Student: The target is a methyltransferase type 11 domain-containing protein from Actinomycetes.

Target sequence: MENALFDERLAQFQQWQKTPWGRLRYSVVEANVARHLGDRPLRVLDVAGGNGRDAVPIAARGHHVTVLDSAPVSLAMAQRLAADEGVAERIEIREGDAHDVPELFAGQEFDLLLCHNLLQYVADPAVVIRGLVKVLKPGGSLSVVGPNAYAVPLEAAVREFDLDAALRAVTARTKQVPVYGRDVAVLTADQIGADLRDSGLEIVGHYGVINICNVIADNDVKSDPEFFARLEKLELALADRMPYPLTARNFHLVGQRPG

Starting minibinder: DAADDEFLKQFRKYQKRLAELDAQDEVTKEDVAEAEKLLDKAYKAIMAWFEAENKKPNPDADLMDDNQNAFFQLMSIYLYLEARAQ

Structure prediction before any mutation:
């Protein structure tokens, strides 16, 4: 069902995502995931994949990606992006909830699962992770990206000049999600890493996503194409080099199921 | 900040009313018309918020994702109401 005003609204959101700083996070995530893609076409499930911004670059590399999301509007955006990028034949959409993955997919069907920016919204990340492992092939990998509680004190202090908020963030166990009007547990790589190991996975990658861009206050500087190109190169260099991932804005873990 | 607080106050009101309509057993054409007006108000509110947030020195990408996803949920509710009406 098409609605001209509906399509116009989607185009407005796509336009915001095309800014250099809007794309940078996805570029770093793609680079981290690419280290685990190998040489052969993979079957990939992007859990709560939203508008397809993580899935489409993987499809462009020759892989087949199912985007699962509970919101039909998000799936419509994923289809539009896939068509715009010429990979519609490698993207499948599925409406469903992440907690239902074991019921939606009958077996160990996938070489790679993406669970990006989802676990902060669920009551028990371990439950979701255990369910995801059930549909992962032996030797397959689960990629998890989440907001990193360890980044918050520095960002509050440096970006917001709010030392009281920074101090509270050091020991915070919950944070508000204002638009949903509720508190959720904060996430760390330590906690999620333990959940991955408890589910039988071995941690084979620990990366960061965004160390510097989030604390540079000057948007005019970040808008300069040459400065931004060097910033992206720096972010990519930090992403896979310990200890820098430990305080990146987002943590990125890759767990592998034994073969 | 005061702009963030005003956005949240208005947007939550629209969220709440759309959720109430979605919870009804029967949906009328008048309910769909109300939902469309609520969605238009929510759209205007979130686009104004995005414009203001993007002008900040370091826009909060997580907050932008949260707000976008919440708006997509409202659009999805509208589509379900439209399909159920009459």
């Amino acid at each position: 069902m098409e609605n001209a005003l509906f399509d116009e609204r989607l185009a407005q959101f796509q336009q915001w995502q095309k800014t250099p700083w809007g794309r940078l996070r996805y570029s770093v995530v793609e680079a981290n995931v690419a280290r685990h893609l190998g040489d052969r076409p993979l079957r990939v499930l992007d859990v709560a994949g939203g508008n397809g911004r993580d899935a489409v670059p993987i499809a462009a590399r020759g892989h087949h990606v199912t985007v699962l999301d509970s919101a039909p509007v998000s799936l419509a955006m994923a289809q539009r992006l896939a068509a715009d990028e010429g990979v519609a034949e490698r993207i499948e959409i599925r409406e469903g909830d992440a907690h239902d993955v074991p019921e939606l997919f009958a077996g160990q069907e996938f070489d790679l699962l993406l669970c990006h920016n989802l676990l902060q919204y669920v009551a028990d990340p371990a439950v979701v992770i255990r369910g995801l492992v059930k549909v992962l092939k032996p030797g397959g990998s689960l990629s998890v990206v989440g907001p990193n509680a360890y980044a918050v004190p520095l960002e509050a202090a440096v970006r917001e000049f709010d030392l009281d908020a920074a101090l509270r963030a050091v020991t915070a166990r919950t944070k508000q999600v204002p638009v949903y009007g509720r508190d959720v547990a904060v996430l760390t790589a330590d906690q999620i890493g333990a959940d991955l190991r408890d589910s039988g996975l071995e941690i084979v990658g620990h990366y960061g996503v965004i160390n510097i861009c989030n604390v540079i206050a000057d948007n005019d500087v970040k808008s300069d194409p040459e400065f931004f190109a060097r910033l992206e190169k720096l972010e990519l260099a930090l992403a896979d080099r310990m200890p820098y991932p430990l305080t990146a804005r987002n943590f990125h873990l890759v767990g592998q199921r034994p073969g | 900040d005061a702009a963030d607080d005003e956005f949240l106050k208005q947007f939550r009101k629209y969220q709440k009313r759309l959720a109430e309509l979605d919870a009804q057993d029967e949906v009328t054409k008048e309910d769909v018309a109300e939902a469309e007006k609520l969605l238009d108000k929510a759209y205007k509110a979130i686009m104004a918020w995005f414009e203001a947030e993007n002008k900040k020195p370091n826009p909060d990408a997580d907050l932008m994702d949260d707000n976008q996803n919440a708006f997509f949920q409202l659009m999805s509710i509208y589509l379900y109401l439209e399909a159920r009406a009459q």

Tutor: Nothing here is measured in a lab; the structures and the effects on binding are all computer predictions.

Student: In the first trial, is the D66Y+Q68K binder going to bind the target worse?

Tutor: Yes, it is predicted to bind worse. In the binder's third helix, D66 hydrogen-bonds to target Y121 and touches V177, while Q68 rests against target F13. The variant has no reliable modelled placement, so neither mutation can be singled out. The starting design remains the current lead.

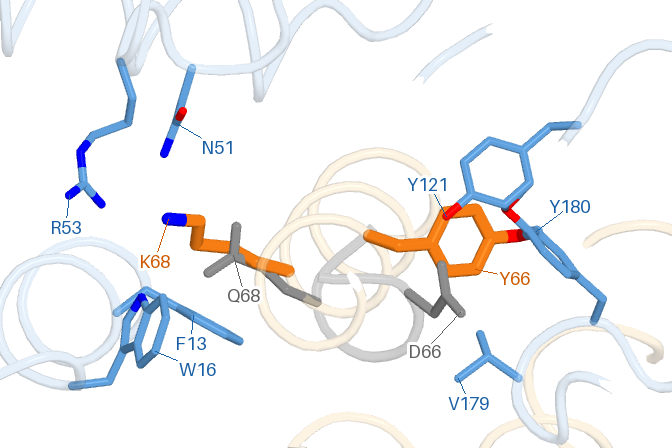
D66Y+Q68K near target F13, Y121 and Y180, with old side chains gray, new ones orange and target residues blue. Each close-up shows one of several predicted models, with close polar atoms joined by dashes; the description keeps to bonds found in a majority of the models.

Student: Does Y43L+K55R lose or gain affinity against the current lead?

Tutor: Neither, by prediction. In helix 2, leucine keeps the tyrosine's contact with target R9 and adds target F13, so a ring seems unnecessary here. Neither residue at binder position 55 holds a steady contact. Binder E36 gains a salt bridge to target R9, but some contacts with the target's 178–180 loop disappear. The current lead stays.

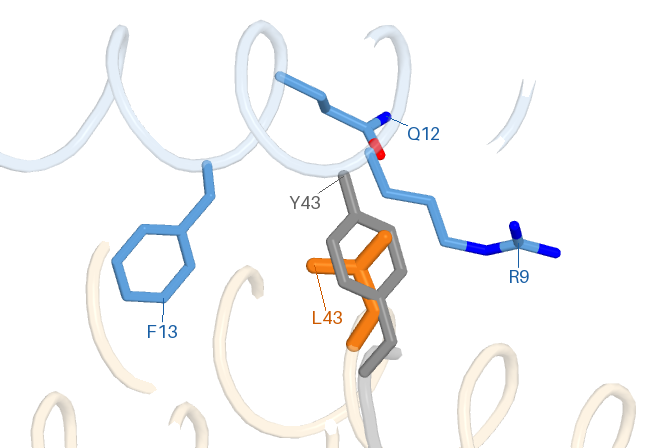
Y43L beside target R9, Q12 and F13.

Student: In what direction, if any, would P57H+D62N+D66Y+F72E move binding?

Tutor: Predicted binding stays put, as does the current lead. Histidine loosens the binder loop's hold on target A217 and N219, and neutral N62 gives up salt bridges to target R25 and R249. In exchange, binder Y66 lies against target Q120, Y121, V177 and Y180, and binder E72 hydrogen-bonds to target S74 while still touching F13 and V73. Gains may offset losses.

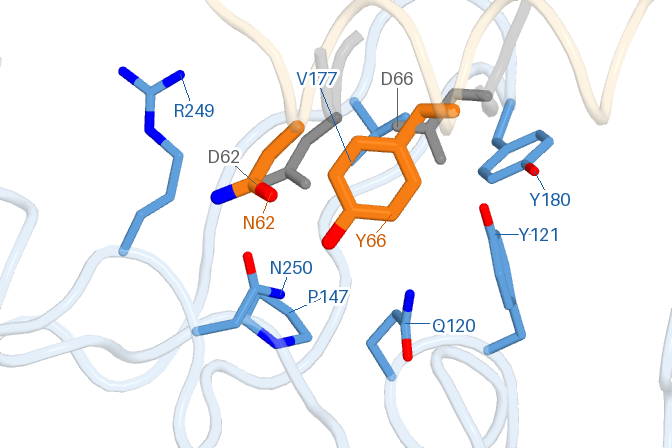
D66Y and D62N among target Y121, Y180, R249 and N250.

Student: Is F50W+L63T going to bind worse?

Tutor: No, the prediction is about equal. Binder F50 sits on target F13, and the larger tryptophan reaches W16 too. Meanwhile, the smaller, polar threonine loses the leucine's contact with target P178. Either these cancel or neither matters much, and neither is kept.

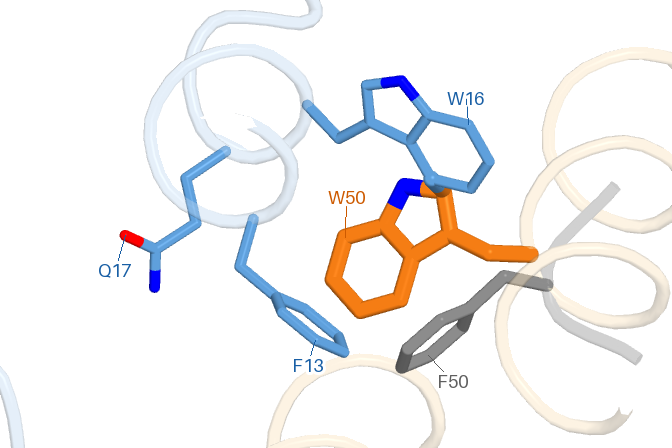
F50W next to target F13, W16 and Q17.

Student: Does R12H+D66Y+A70W+S76F gain or lose affinity?

Tutor: It is predicted to do neither, though the binder shifts position. Histidine drops the arginine's hydrogen bond to the backbone of target P178. Binder Y66 meets target Y121 and V179, binder W70 keeps target V179 but loses Y180, and binder F76 touches target M1 instead of P72. The bigger rings seem to rearrange the fit without improving it, so the current lead stands.

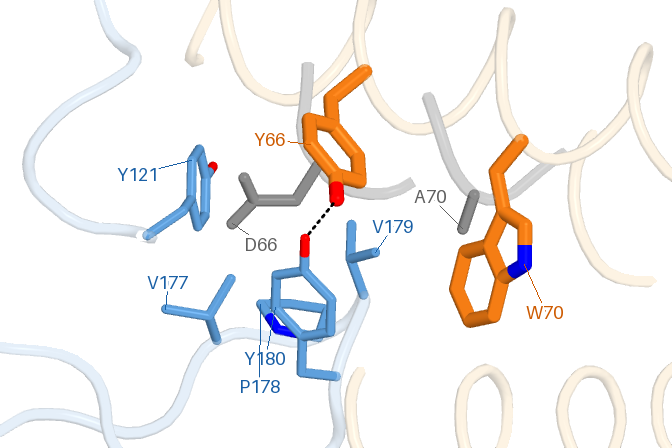
D66Y and A70W by target Y121, V179 and Y180.

Student: Which way, if any, would E30K+L63E+Q73K+Y80K move binding?

Tutor: Neither way, in the prediction. Binder position 30 has no steady contact before or after, E63 only grazes target P178, and K73 loses a faint contact with target Y180. Replacing binder Y80 removes its packing against target P72 and its hydrogen bond to E95. Those may be dispensable, or offset as binder F50 and M64 reach target W16. Nothing carries forward.

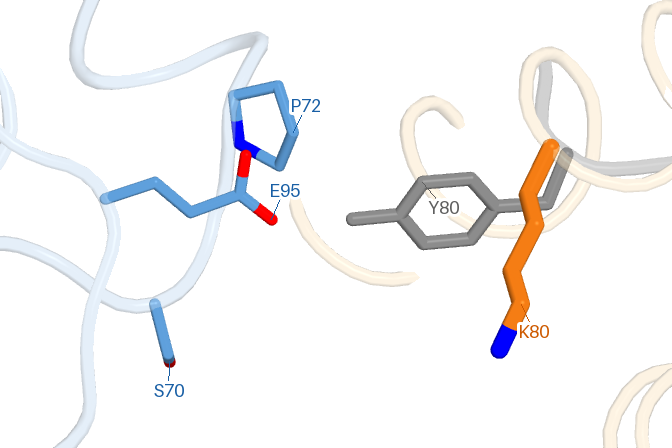
Y80K near target S70, P72 and E95.

Student: Will D66W+Q68V bind worse?

Tutor: No, it is expected to bind about equally. Tryptophan trades the aspartate's hydrogen bond to target Y121 for packing against Y121, V179 and Y180, and valine still touches target F13. That largely hydrophobic patch apparently accommodates a big ring, though binder D65 loses its salt bridge to target R25. The current lead is unchanged.

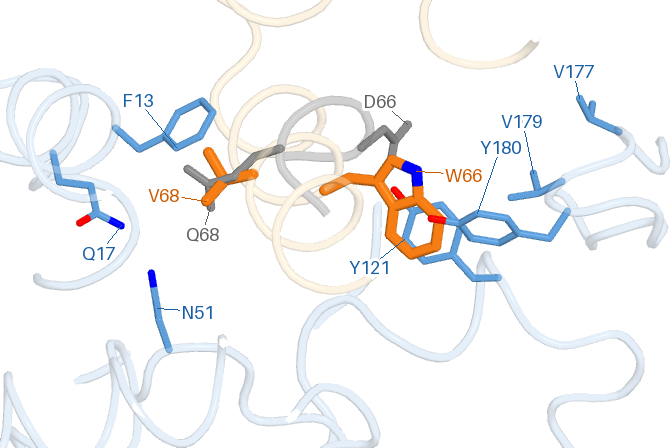
D66W+Q68V with target F13, Y121, V179 and Y180.

Student: Is affinity lost or gained with Y43E+P59N?

Tutor: The prediction shows neither. Glutamate keeps contact with target R9 and adds a salt bridge to it. In the binder's loop, position 59 exchanges packing against target N219 for a backbone hydrogen bond to R159. Exposed polar pairs often gain little because they must displace water, which may apply here. Both mutations are dropped.

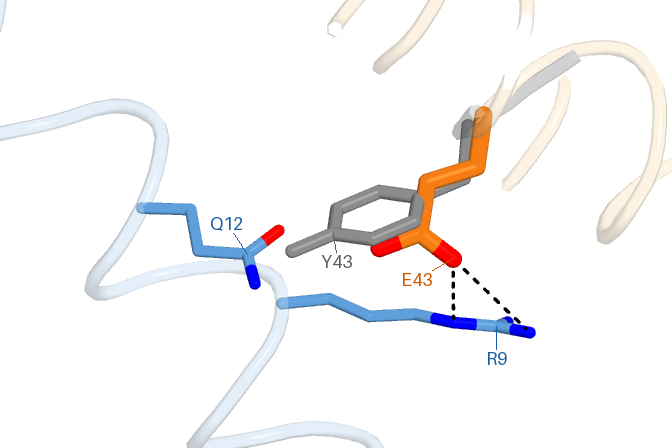
Y43E beside target R9 and Q12.

Student: In what direction, if any, would A61I+N67A move binding?

Tutor: Sharply upward, by prediction, and this becomes the current lead. Binder A61, early in helix 3, only brushes target R25 and R249, whereas isoleucine nestles against target W16 and W21. Binder position 67 grazes target V179 both before and after. Elsewhere, binder R12 settles along target V179, Y180 and G181. Covering the tryptophans might help, but so might alanine's preference for helices; the trial cannot separate them.

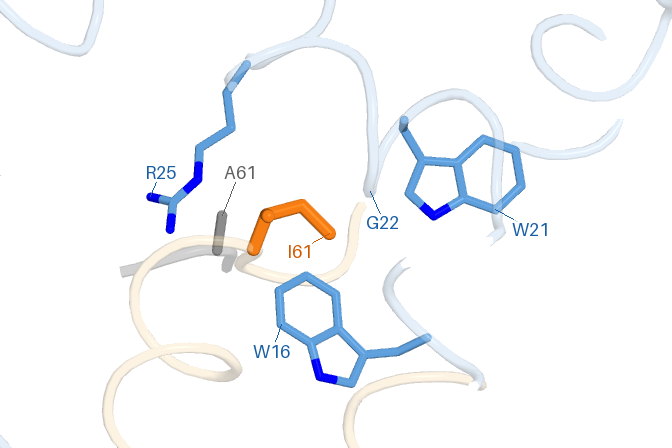
A61I with target W16, W21 and R25.

Student: Is M47L+L63F+D65R+D66R going to bind worse than this new lead?

Tutor: Yes, far worse by prediction, and it is discarded. In the current lead, binder M47 touches target F13 and binder L63 touches target P178. Binder D65 pairs with target R25 and hydrogen-bonds to Y26, while binder D66 bonds to target Y121. The variant has no trustworthy placement. Reversing two charges near a target arginine plausibly causes repulsion, but the other mutations could contribute.

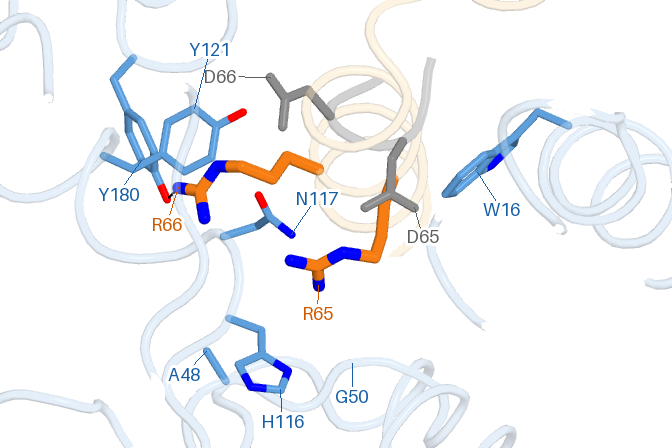
D65R and D66R near target W16, N117, Y121 and Y180.

Student: Does L63K+F71H+Y78F+Y80E lose or gain affinity?

Tutor: It loses a lot of predicted affinity, so the current lead stays. Binder K63 lets go of target P178, and binder E80 of target P72 and E95. Binder F78 touches target M1 instead of F6, and binder H71 remains on target F13 with a more polar ring. Earlier variants gave up those contacts at 63 and 80 without harm, so suspicion falls on 71, 78 or the particular new charges, none tested alone.

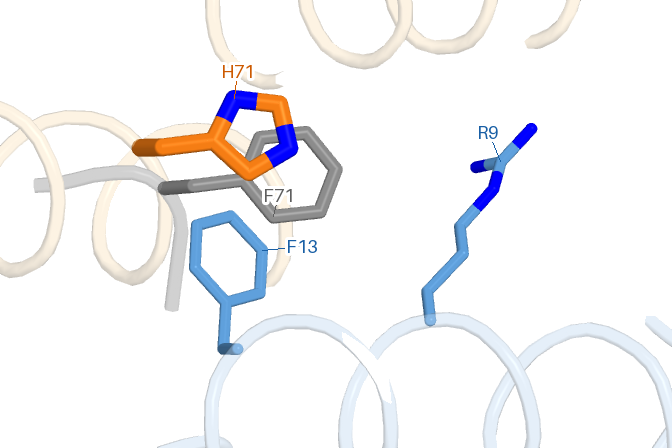
F71H beside target R9 and F13.

Student: Which way, if any, does D62E+Q73E move binding?

Tutor: Downward, in the prediction. Binder E62 keeps the salt bridge to target R249 but loses the one to R25. Binder position 73 leaves target S70 and A71 to hydrogen-bond with Y180, and binder D65 comes away from target W16. These contacts don't reveal which mutation costs more, and the pair is set aside.

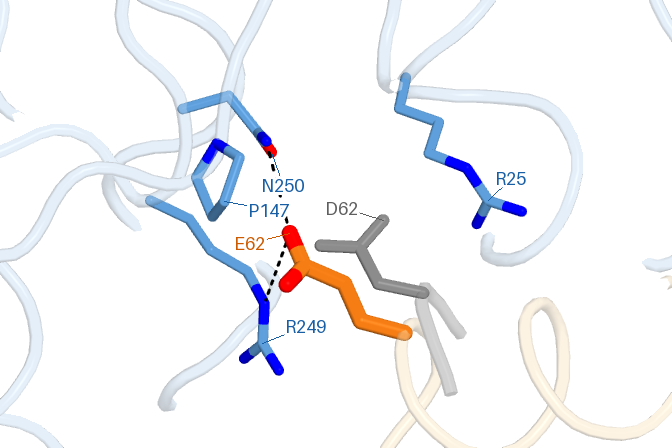
D62E among target R25, R249 and N250.

Student: Is F7N+F11Y+I61G+D62E going to bind worse?

Tutor: No, it is predicted to bind better and becomes the current lead. In helix 1, position 7 stays off the target, while Y11 firms up a faint contact with target V179. Glycine gives up most of the isoleucine's contact with target W16 and W21. Binder E62 now lies against target W21, pairs with R249 and hydrogen-bonds to N250, and binder P57 forms backbone bonds with target D218 and N219. Glycine may make room for this arrangement, which would explain why D62E fares differently here. Bulk at 61 is evidently not required.

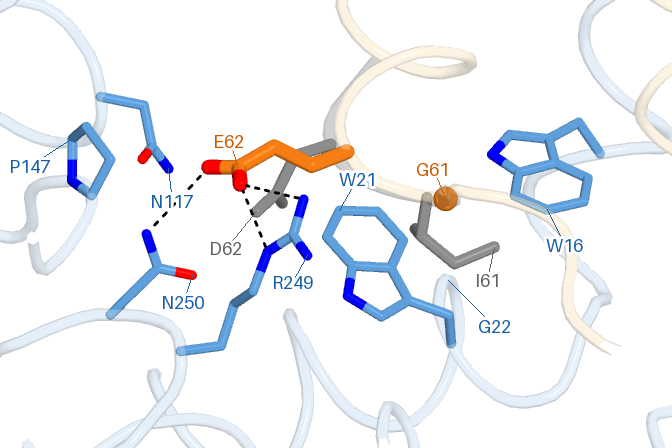
D62E and I61G near target W16, W21, R249 and N250.

Student: Does A19L+F72Y gain or lose affinity?

Tutor: It gains predicted affinity and becomes the current lead. Binder position 19 has no steady target contact either way, so any effect of leucine is probably indirect. Binder F72 sits against target L10, F13 and V73; tyrosine keeps all three and extends to S74 and M77. A ring with a polar tip plausibly suits this hydrophobic patch edged by serine, though A19L may share the credit.

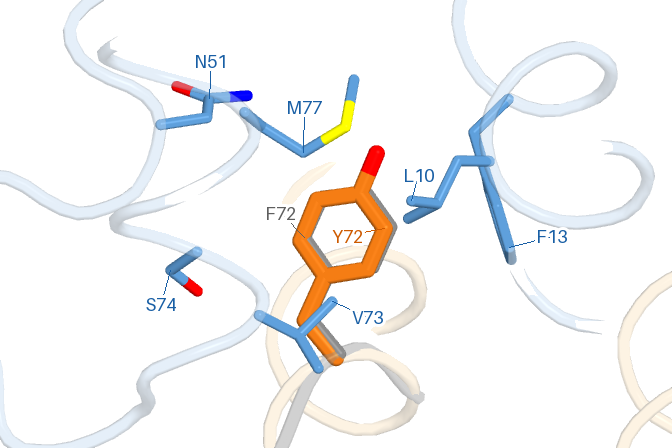
F72Y against target L10, F13, V73, S74 and M77.

Student: Which design is best overall, and what does this target want?

Tutor: That last variant, F7N+F11Y+A19L+A61G+D62E+N67A+F72Y relative to the start, has a confidently modelled interface and far better predicted binding.

Final sequence: DAADDENLKQYRKYQKRLLELDAQDEVTKEDVAEAEKLLDKAYKAIMAWFEAENKKPNPDGELMDDAQNAFYQLMSIYLYLEARAQ

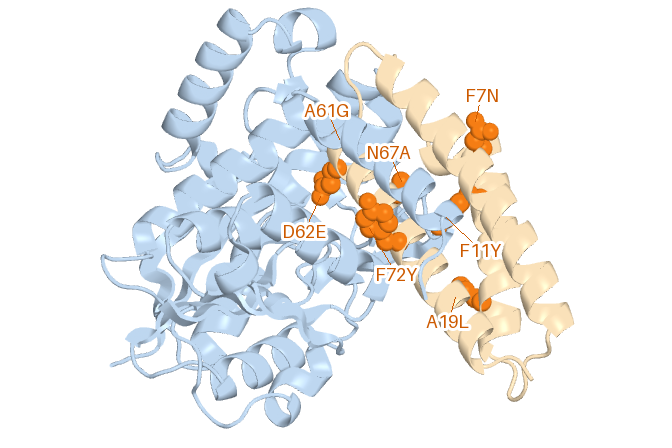
The final complex, with the target pale blue, the binder pale orange and side chains that differ from the start as orange spheres.

Tutor: The predictions favor broad hydrophobic cover over target F6, L10, F13, W16 and V73. Binder M47, F50, M64, F71, Y72, M75 and L79 supply much of it, with tyrosine favored at 72. Binder Y11, R12 and A70 hold the target's 178–180 loop, and binder residues 57–59 make backbone bonds around target R159 and N219.

They also favor acidic side chains at binder 40, facing target R9, and at 60 and 62, facing target R249, with glutamate at 62 favored in the company of glycine at 61. Aspartates at 65 and 66 bond to target Y26 and Y121, and alanine at 67 is present in every improved design.

Binder positions 43 and 66 tolerate some quite different side chains, but extra bulk at 50, 66, 70 or 76 brings no predicted gain in the combinations tried. The predictions argue against arginines at 65 and 66 together, and against combining a more polar 71 with new charges at 63 and 80. Since every trial changes several residues, these preferences are firmer for combinations than for any single mutation.